Substitutions in a nanobody against an anti-sigma factor antagonist

The target was an anti-sigma factor antagonist from Victivallis.

Target sequence: MELDFKSENGVTVLTMSGRLDSATSGPAEQKISEELSRGGSWIVLMRDLEYVSSAGLRVFLLMAKRLRAAGGKLALAEPAPGVREVLDISGFSTIFTICGDLNDARTALQ

Starting nanobody, numbered sequentially rather than by an antibody scheme: EVQLVESGGGLVQAGGSLRLSCVASGIIDNWDFNAWYRQPPGNERDWVATILDDFTLYADSVKGRFTVSRDNAKNTLYLQMNSLEPEDTATYYCWDLNRKIWGQGTLVTVSS

In silico complex, binder last:
Amino acid sequence: MELDFKSENGVTVLTMSGRLDSATSGPAEQKISEELSRGGSWIVLMRDLEYVSSAGLRVFLLMAKRLRAAGGKLALAEPAPGVREVLDISGFSTIFTICGDLNDARTALQ
Amino acid sequence: EVQLVESGGGLVQAGGSLRLSCVASGIIDNWDFNAWYRQPPGNERDWVATILDDFTLYADSVKGRFTVSRDNAKNTLYLQMNSLEPEDTATYYCWDLNRKIWGQGTLVTVSS
Repeated sequence: MELDFKSENGVTVLTMSGRLDSATSGPAEQKISEELSRGGSWIVLMRDLEYVSSAGLRVFLLMAKRLRAAGGKLALAEPAPGVREVLDISGFSTIFTICGDLNDARTALQ
Repeated sequence: EVQLVESGGGLVQAGGSLRLSCVASGIIDNWDFNAWYRQPPGNERDWVATILDDFTLYADSVKGRFTVSRDNAKNTLYLQMNSLEPEDTATYYCWDLNRKIWGQGTLVTVSS
């Protein structure tokens, strides 16, 4: 599981690569929590994210909660078909902003 | 092998209440990510509610009327349905999102 953080103009793009599962979610959550001091709104770029488990969905819920408490927003961008299916069938698509590409995600956060 | 069995469906008048149960059989080590779906007659399955640990979320059409809950000691998922409307008539299915298995369904009919 690889995490890459790039911030510009009050928006942080977190690129997630690999699998977000029970083994990787704890370390990922810890690193994300450290980086939340960047403030602003975040986009999770999921183009190379192969898999998300229930543990991974908890990480997204944490991010959304903390960003909202600090006045920011969260968008999920470019989910692979399998990851998008998990979000849809679980109903999480009703509470997350999900965009087909990064530019649409930037627009949605405005 | 895990199997899900729904129960508690039946005929109820509009404004009434029902409580559905979904019992998981077999060896379950972690049962934390579940949903209820419903299939109205002649239509596709629609999402109703999800529970992940203590986090719950609901379709707009059922918010404030339905409550999902879980008793892990009994491996049982519940759906409390209040203020039922004829549009709630459907076969209700329990779904385990981790294991990707469905129950066989329980029919709820709400009469006007």

All structures and binding effects described here were computed, so they are plausible predictions rather than measurements.

The first round changed asparagine 98 to tyrosine in the binder's CDR3 loop, where asparagine only grazed the target's Ser54. The result was a large predicted loss. No reliable binding arrangement emerged, leaving the cause unclear.

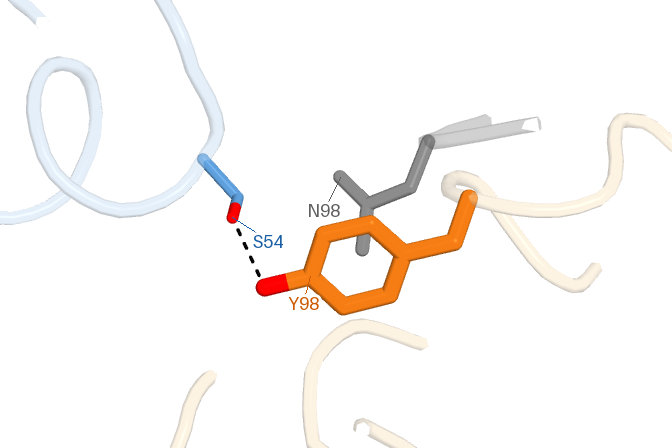
Asparagine 98 to tyrosine near Ser54, with the old side chain gray, the new one orange and target residues blue. These views use one predicted model apiece and draw its polar contacts as dashes; the text follows the consensus of the predictions, so the two can differ.

Next came leucine 52 to valine in CDR2, where leucine rested against the target's Arg58 and Phe92. This was expected to be a much weaker binder. Valine touched the target's Arg58 and Leu61, and both it and the binder's Phe55 lost Phe92, suggesting that leucine's shape held this hydrophobic cluster together.

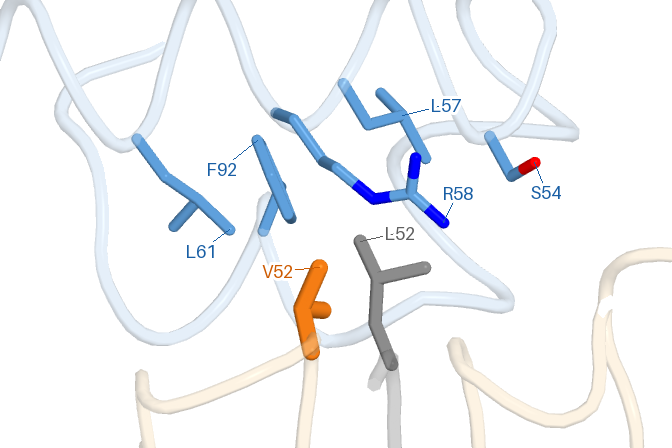
Leucine 52 to valine, with target Leu57, Arg58, Leu61 and Phe92.

Round three tried aspartate 32 to glutamate in CDR1, where aspartate formed a salt bridge with the target's Arg58. The substitution was predicted to weaken binding. Glutamate hydrogen-bonded to the target's Ser54 instead, and the binder's Phe55 lost hydrophobic contacts. The charge was unchanged, so the extra length probably fitted poorly.

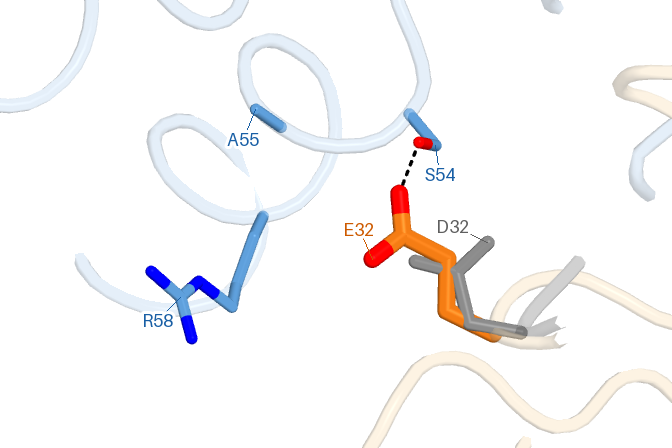
Aspartate 32 to glutamate, with target Ser54, Ala55 and Arg58.

Its CDR1 neighbor was changed next, phenylalanine 33 to leucine. The ring had lain against the target's Ser54, Leu57 and Ser90. This brought a predicted gain and was carried forward. Leucine kept only Ser54, but the binder's Asp32 gained a hydrogen bond to that serine, perhaps because the smaller side chain let the loop settle.

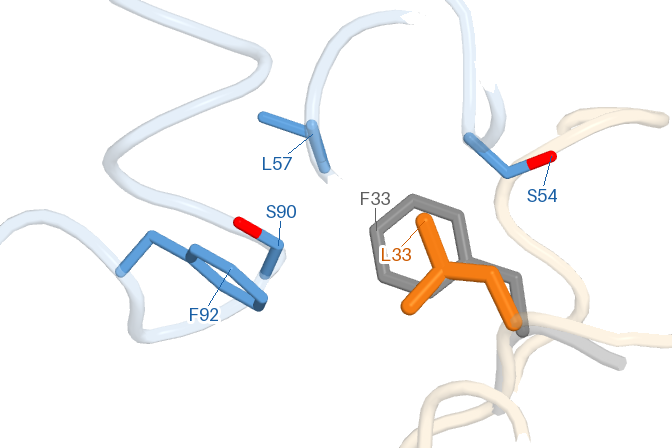
Phenylalanine 33 to leucine, with target Ser54, Leu57, Ser90 and Phe92.

With Leu33 in place, round five changed aspartate 32 to histidine, replacing the partner of the target's Ser54 and Arg58. Binding was predicted to weaken greatly. Histidine merely brushed Ser54 and made neither polar bond, probably because a bulky, mostly neutral ring cannot stand in for a small carboxylate.

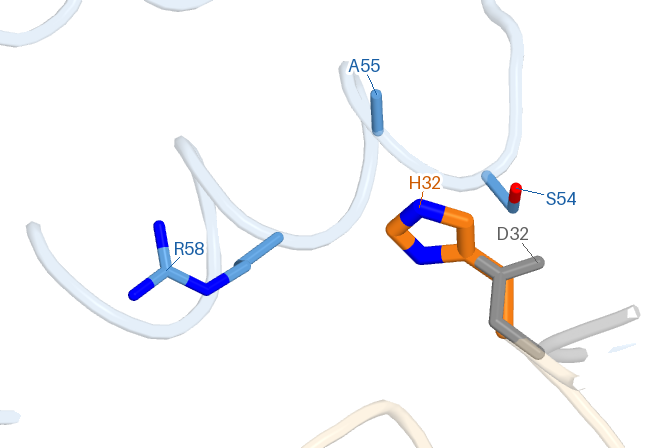
Aspartate 32 to histidine, with target Ser54, Ala55 and Arg58.

Round six changed leucine 97 to tyrosine in CDR3, where leucine lightly touched the target's Leu57, Val86, Ile89 and Ser90. The variant was expected to be a weaker binder than the best design so far. Tyrosine hydrogen-bonded to the target's Val52 backbone and met Ser53 and Val86, so the new contacts did not explain the loss.

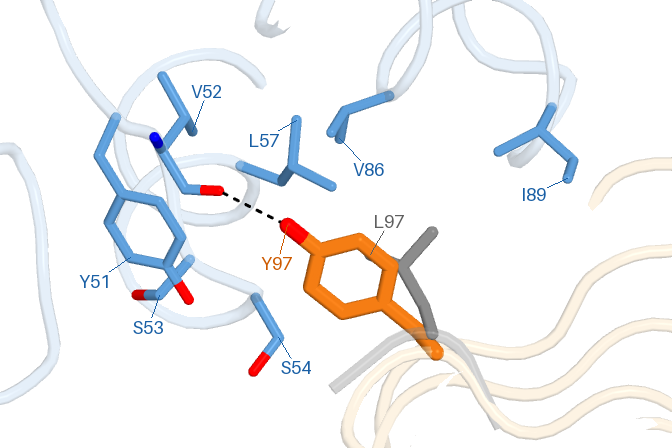
Leucine 97 to tyrosine, with target Val52, Ser53, Val86 and Ile89.

In CDR2, aspartate 53 to glutamate lengthened another salt-bridge partner of the target's Arg58. A large predicted loss followed. Glutamate kept the bridge and lay along the arginine, but the binder's Asp32 lost its own bridge, and Phe55 left the target's Phe92 and Ile95. The longer acid apparently disturbed the arrangement around Arg58.

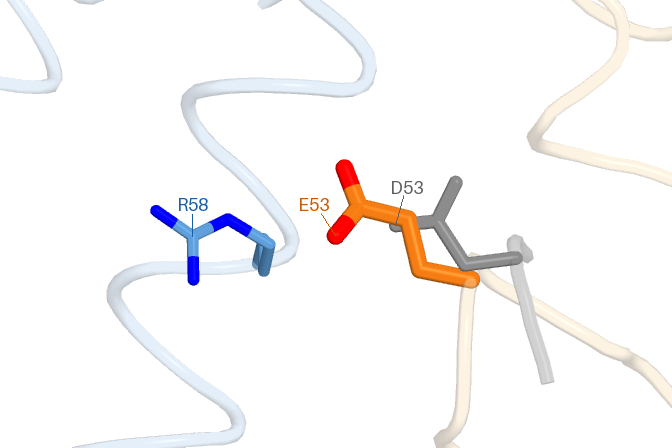
Aspartate 53 to glutamate, with target Arg58.

Round eight tried leucine 52 to tryptophan, where leucine now nestled among the target's Leu57, Arg58 and Phe92. This was predicted to weaken binding severely. The complex could not be modelled with confidence, possibly because the large ring system did not fit.

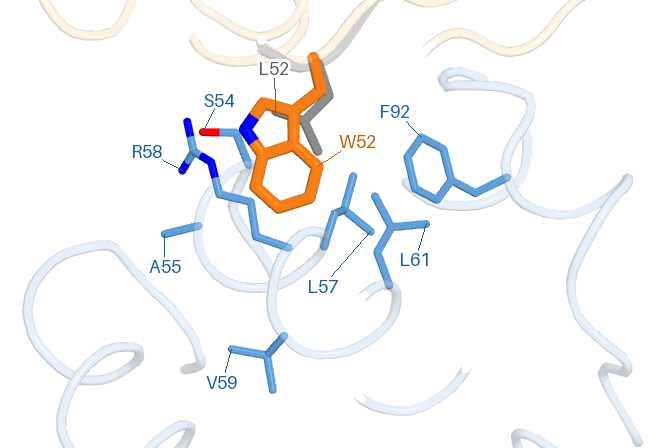
Leucine 52 to tryptophan, laid onto the earlier design's pose, with target Leu57, Arg58 and Phe92.

The following round changed tryptophan 95 to isoleucine in CDR3, removing a ring that leaned on the target's Ile89. This was expected to be a stronger binder and became the best design so far. Isoleucine made no lasting contact with the target, so contacts did not account for the gain, though reduced crowding may have helped.

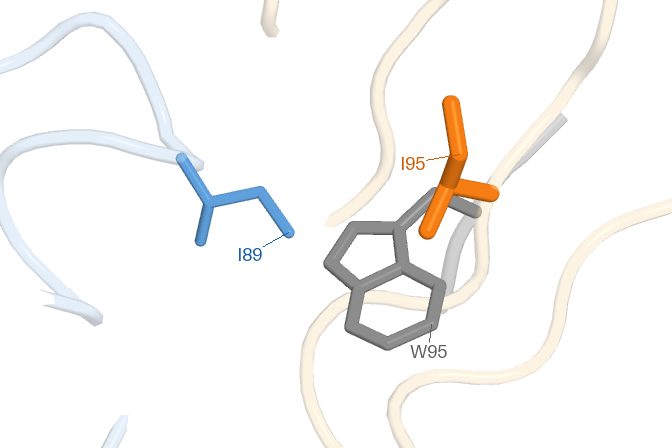
Tryptophan 95 to isoleucine, with target Ile89.

On the design carrying both kept substitutions, aspartate 32 to proline replaced the acid bonded to the target's Ser54 and Arg58. The predicted loss was large. Proline only skimmed Ser54, and its lack of a charged or hydrogen-bonding side chain was the likely reason.

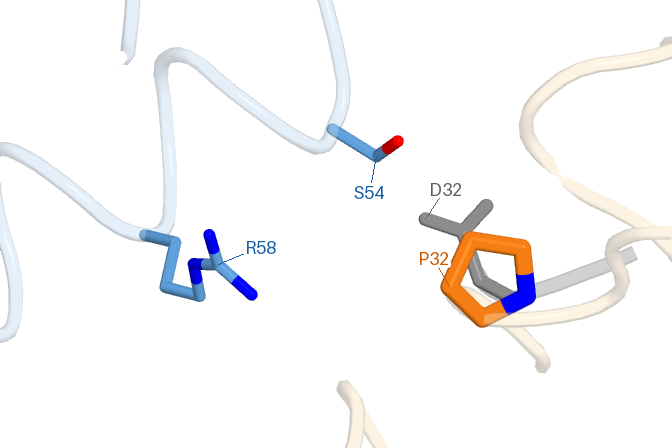
Aspartate 32 to proline, with target Ser54 and Arg58.

Round eleven revisited leucine 97 to tyrosine, with leucine now seated against the target's Ile89 and Ser90. This time the variant was expected to be a much weaker binder. Tyrosine touched Val86 and Ile89 but not Ser90, hinting that the ring suited this spot less well than compact leucine.

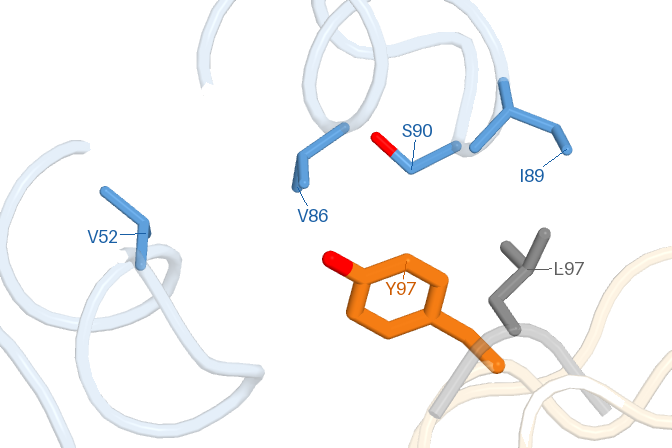
Leucine 97 to tyrosine, with target Val52, Val86, Ile89 and Ser90.

Leucine 52 to asparagine then put a polar group where leucine met the target's Leu57, Arg58 and Phe92. It was predicted to weaken binding greatly. Asparagine hardly reached the target, just grazing Ser54, and both salt bridges to Arg58 disappeared. Leucine's hydrophobic fit probably also helped position the nearby charges.

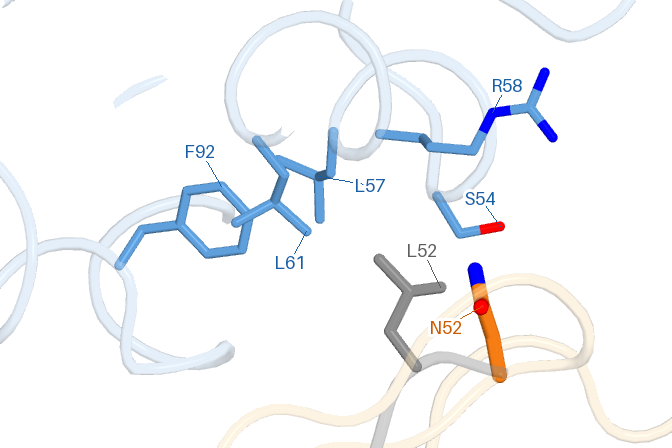
Asparagine in place of leucine 52, with target Ser54, Leu57, Arg58 and Phe92.

Round thirteen changed leucine 97 to methionine, again at the contact with the target's Ile89 and Ser90. The outcome was a predicted loss. Methionine touched the same residues, leaving no obvious explanation, although its more flexible chain may have cost more to hold still.

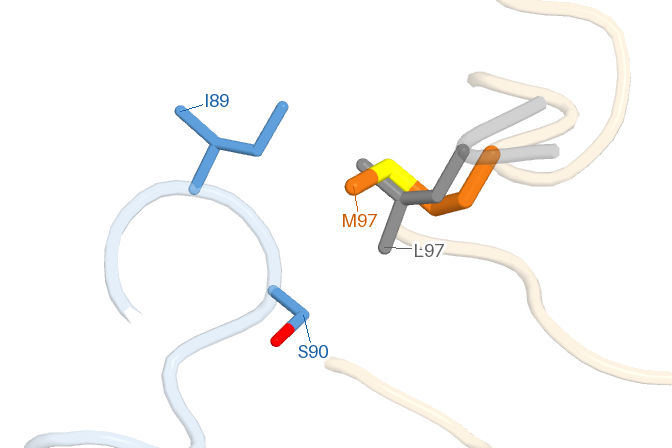
Leucine 97 to methionine, with target Ile89 and Ser90.

Leucine 52 to isoleucine moved a branch in the side chain lying against the target's Leu57, Arg58 and Phe92. A much weaker binder was expected. Isoleucine kept those contacts and added Ser54, but the binder's Phe55 moved from the target's Phe92 and Ile95 toward Arg58 and Leu62. Shape, beyond hydrophobicity, seemed to matter.

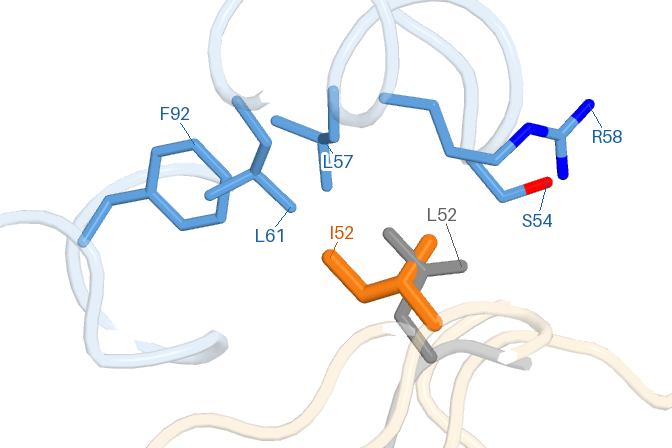
Leucine 52 to isoleucine, with target Ser54, Leu57, Arg58 and Phe92.

Round fifteen returned to aspartate 32 to glutamate, now with aspartate bonded to both Ser54 and Arg58 of the target. Binding was again predicted to weaken. Glutamate preserved both bonds, so any penalty presumably lay in its added length and flexibility.

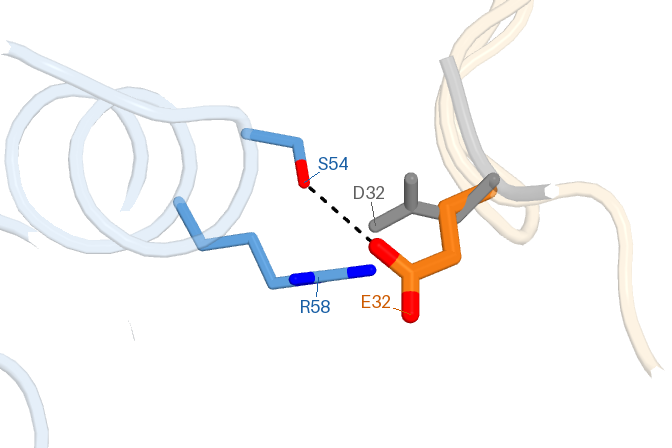
Aspartate 32 to glutamate, with target Ser54 and Arg58.

Next, leucine 97 to phenylalanine replaced the side chain resting on the target's Ile89 and Ser90. This gave a predicted loss. The ring kept only Ile89, and the binder's framework Tyr37 stopped packing against that residue, suggesting that extra bulk disturbed their shared contact.

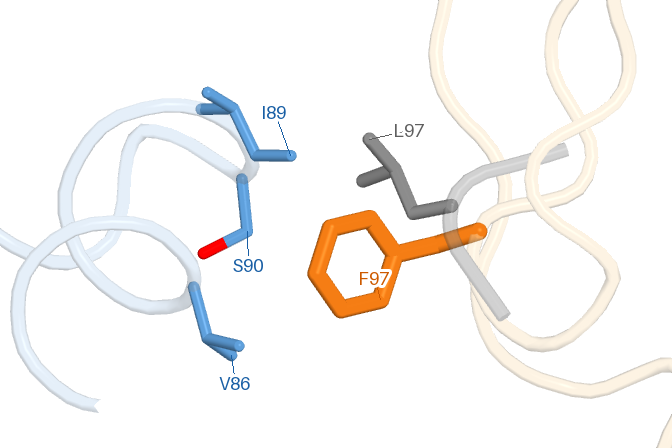
Leucine 97 to phenylalanine, with target Val86, Ile89 and Ser90.

Round seventeen changed leucine 52 to glutamate, at the position touching the target's Leu57, Arg58 and Phe92. The substitution was predicted to weaken binding sharply. The nanobody shifted, and glutamate lay against Arg58 and Leu61 without forming a salt bridge. Even beside an arginine, this site apparently needed leucine's nonpolar shape.

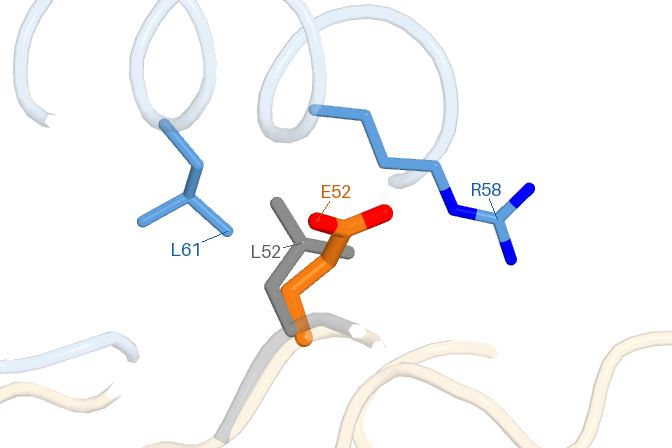
Leucine 52 to glutamate, with the old binder laid onto the new pose, near target Arg58 and Leu61.

Phenylalanine 55 to isoleucine removed the CDR2 ring that covered the target's Leu61, Phe92 and Ile95. The variant was expected to be a far weaker binder. Isoleucine reached only Arg58 and Leu61, and the binder's Leu52 also lost Phe92. The broad ring was probably needed to span this hydrophobic patch.

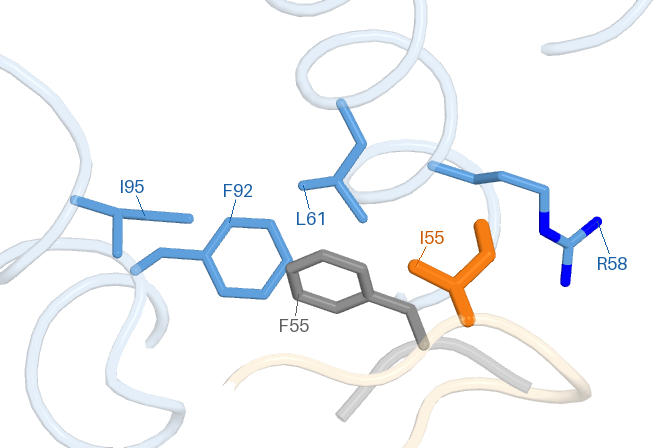
Phenylalanine 55 to isoleucine, with target Arg58, Leu61, Phe92 and Ile95.

Round nineteen tried threonine 50 to serine in CDR2, where threonine touched the target's Ser90 and hydrogen-bonded to its backbone. Predicted binding was essentially unchanged, and threonine was retained. Serine kept the hydrogen bond without the packing, suggesting that the methyl group contributed little.

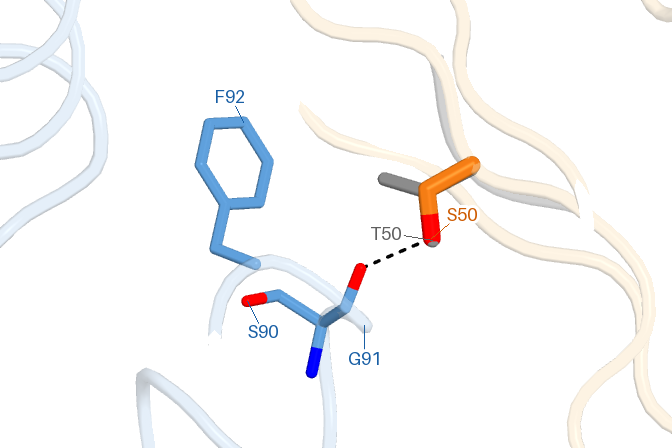
Threonine 50 to serine, with target Ser90, Gly91 and Phe92.

The best design overall combined phenylalanine 33 to leucine with tryptophan 95 to isoleucine, and was expected to be a much stronger binder than the starting nanobody.

Its sequence: EVQLVESGGGLVQAGGSLRLSCVASGIIDNWDLNAWYRQPPGNERDWVATILDDFTLYADSVKGRFTVSRDNAKNTLYLQMNSLEPEDTATYYCIDLNRKIWGQGTLVTVSS

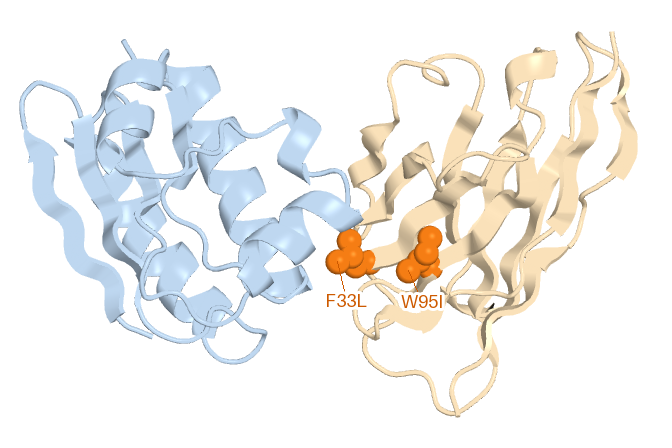
The whole final complex, with the target pale blue, the binder pale orange and the substituted side chains as orange spheres.

Against this target, the predictions favored short acids at binder positions 32 and 53 to pair with the target's Arg58, with Asp32 also bonding to Ser54. They favored leucine at 52 and phenylalanine at 55 to cover the hydrophobic patch formed by the target's Leu57, Leu61, Phe92 and Ile95. Position 50 did equally well with either small hydroxyl side chain facing the target's Ser90 backbone, and position 97 did best with leucine against Ile89 and Ser90. The binder's Tyr37, Trp47 and Leu57 also engaged the target between Ile89 and Ile95, but were never varied.

At binder positions 33 and 95, the predictions preferred smaller aliphatic side chains to the original rings. They argued against lengthening either acid, removing the charge at 32, altering leucine's shape or polarity at 52, giving up the ring at 55, and placing methionine or a ring at 97 or tyrosine at 98.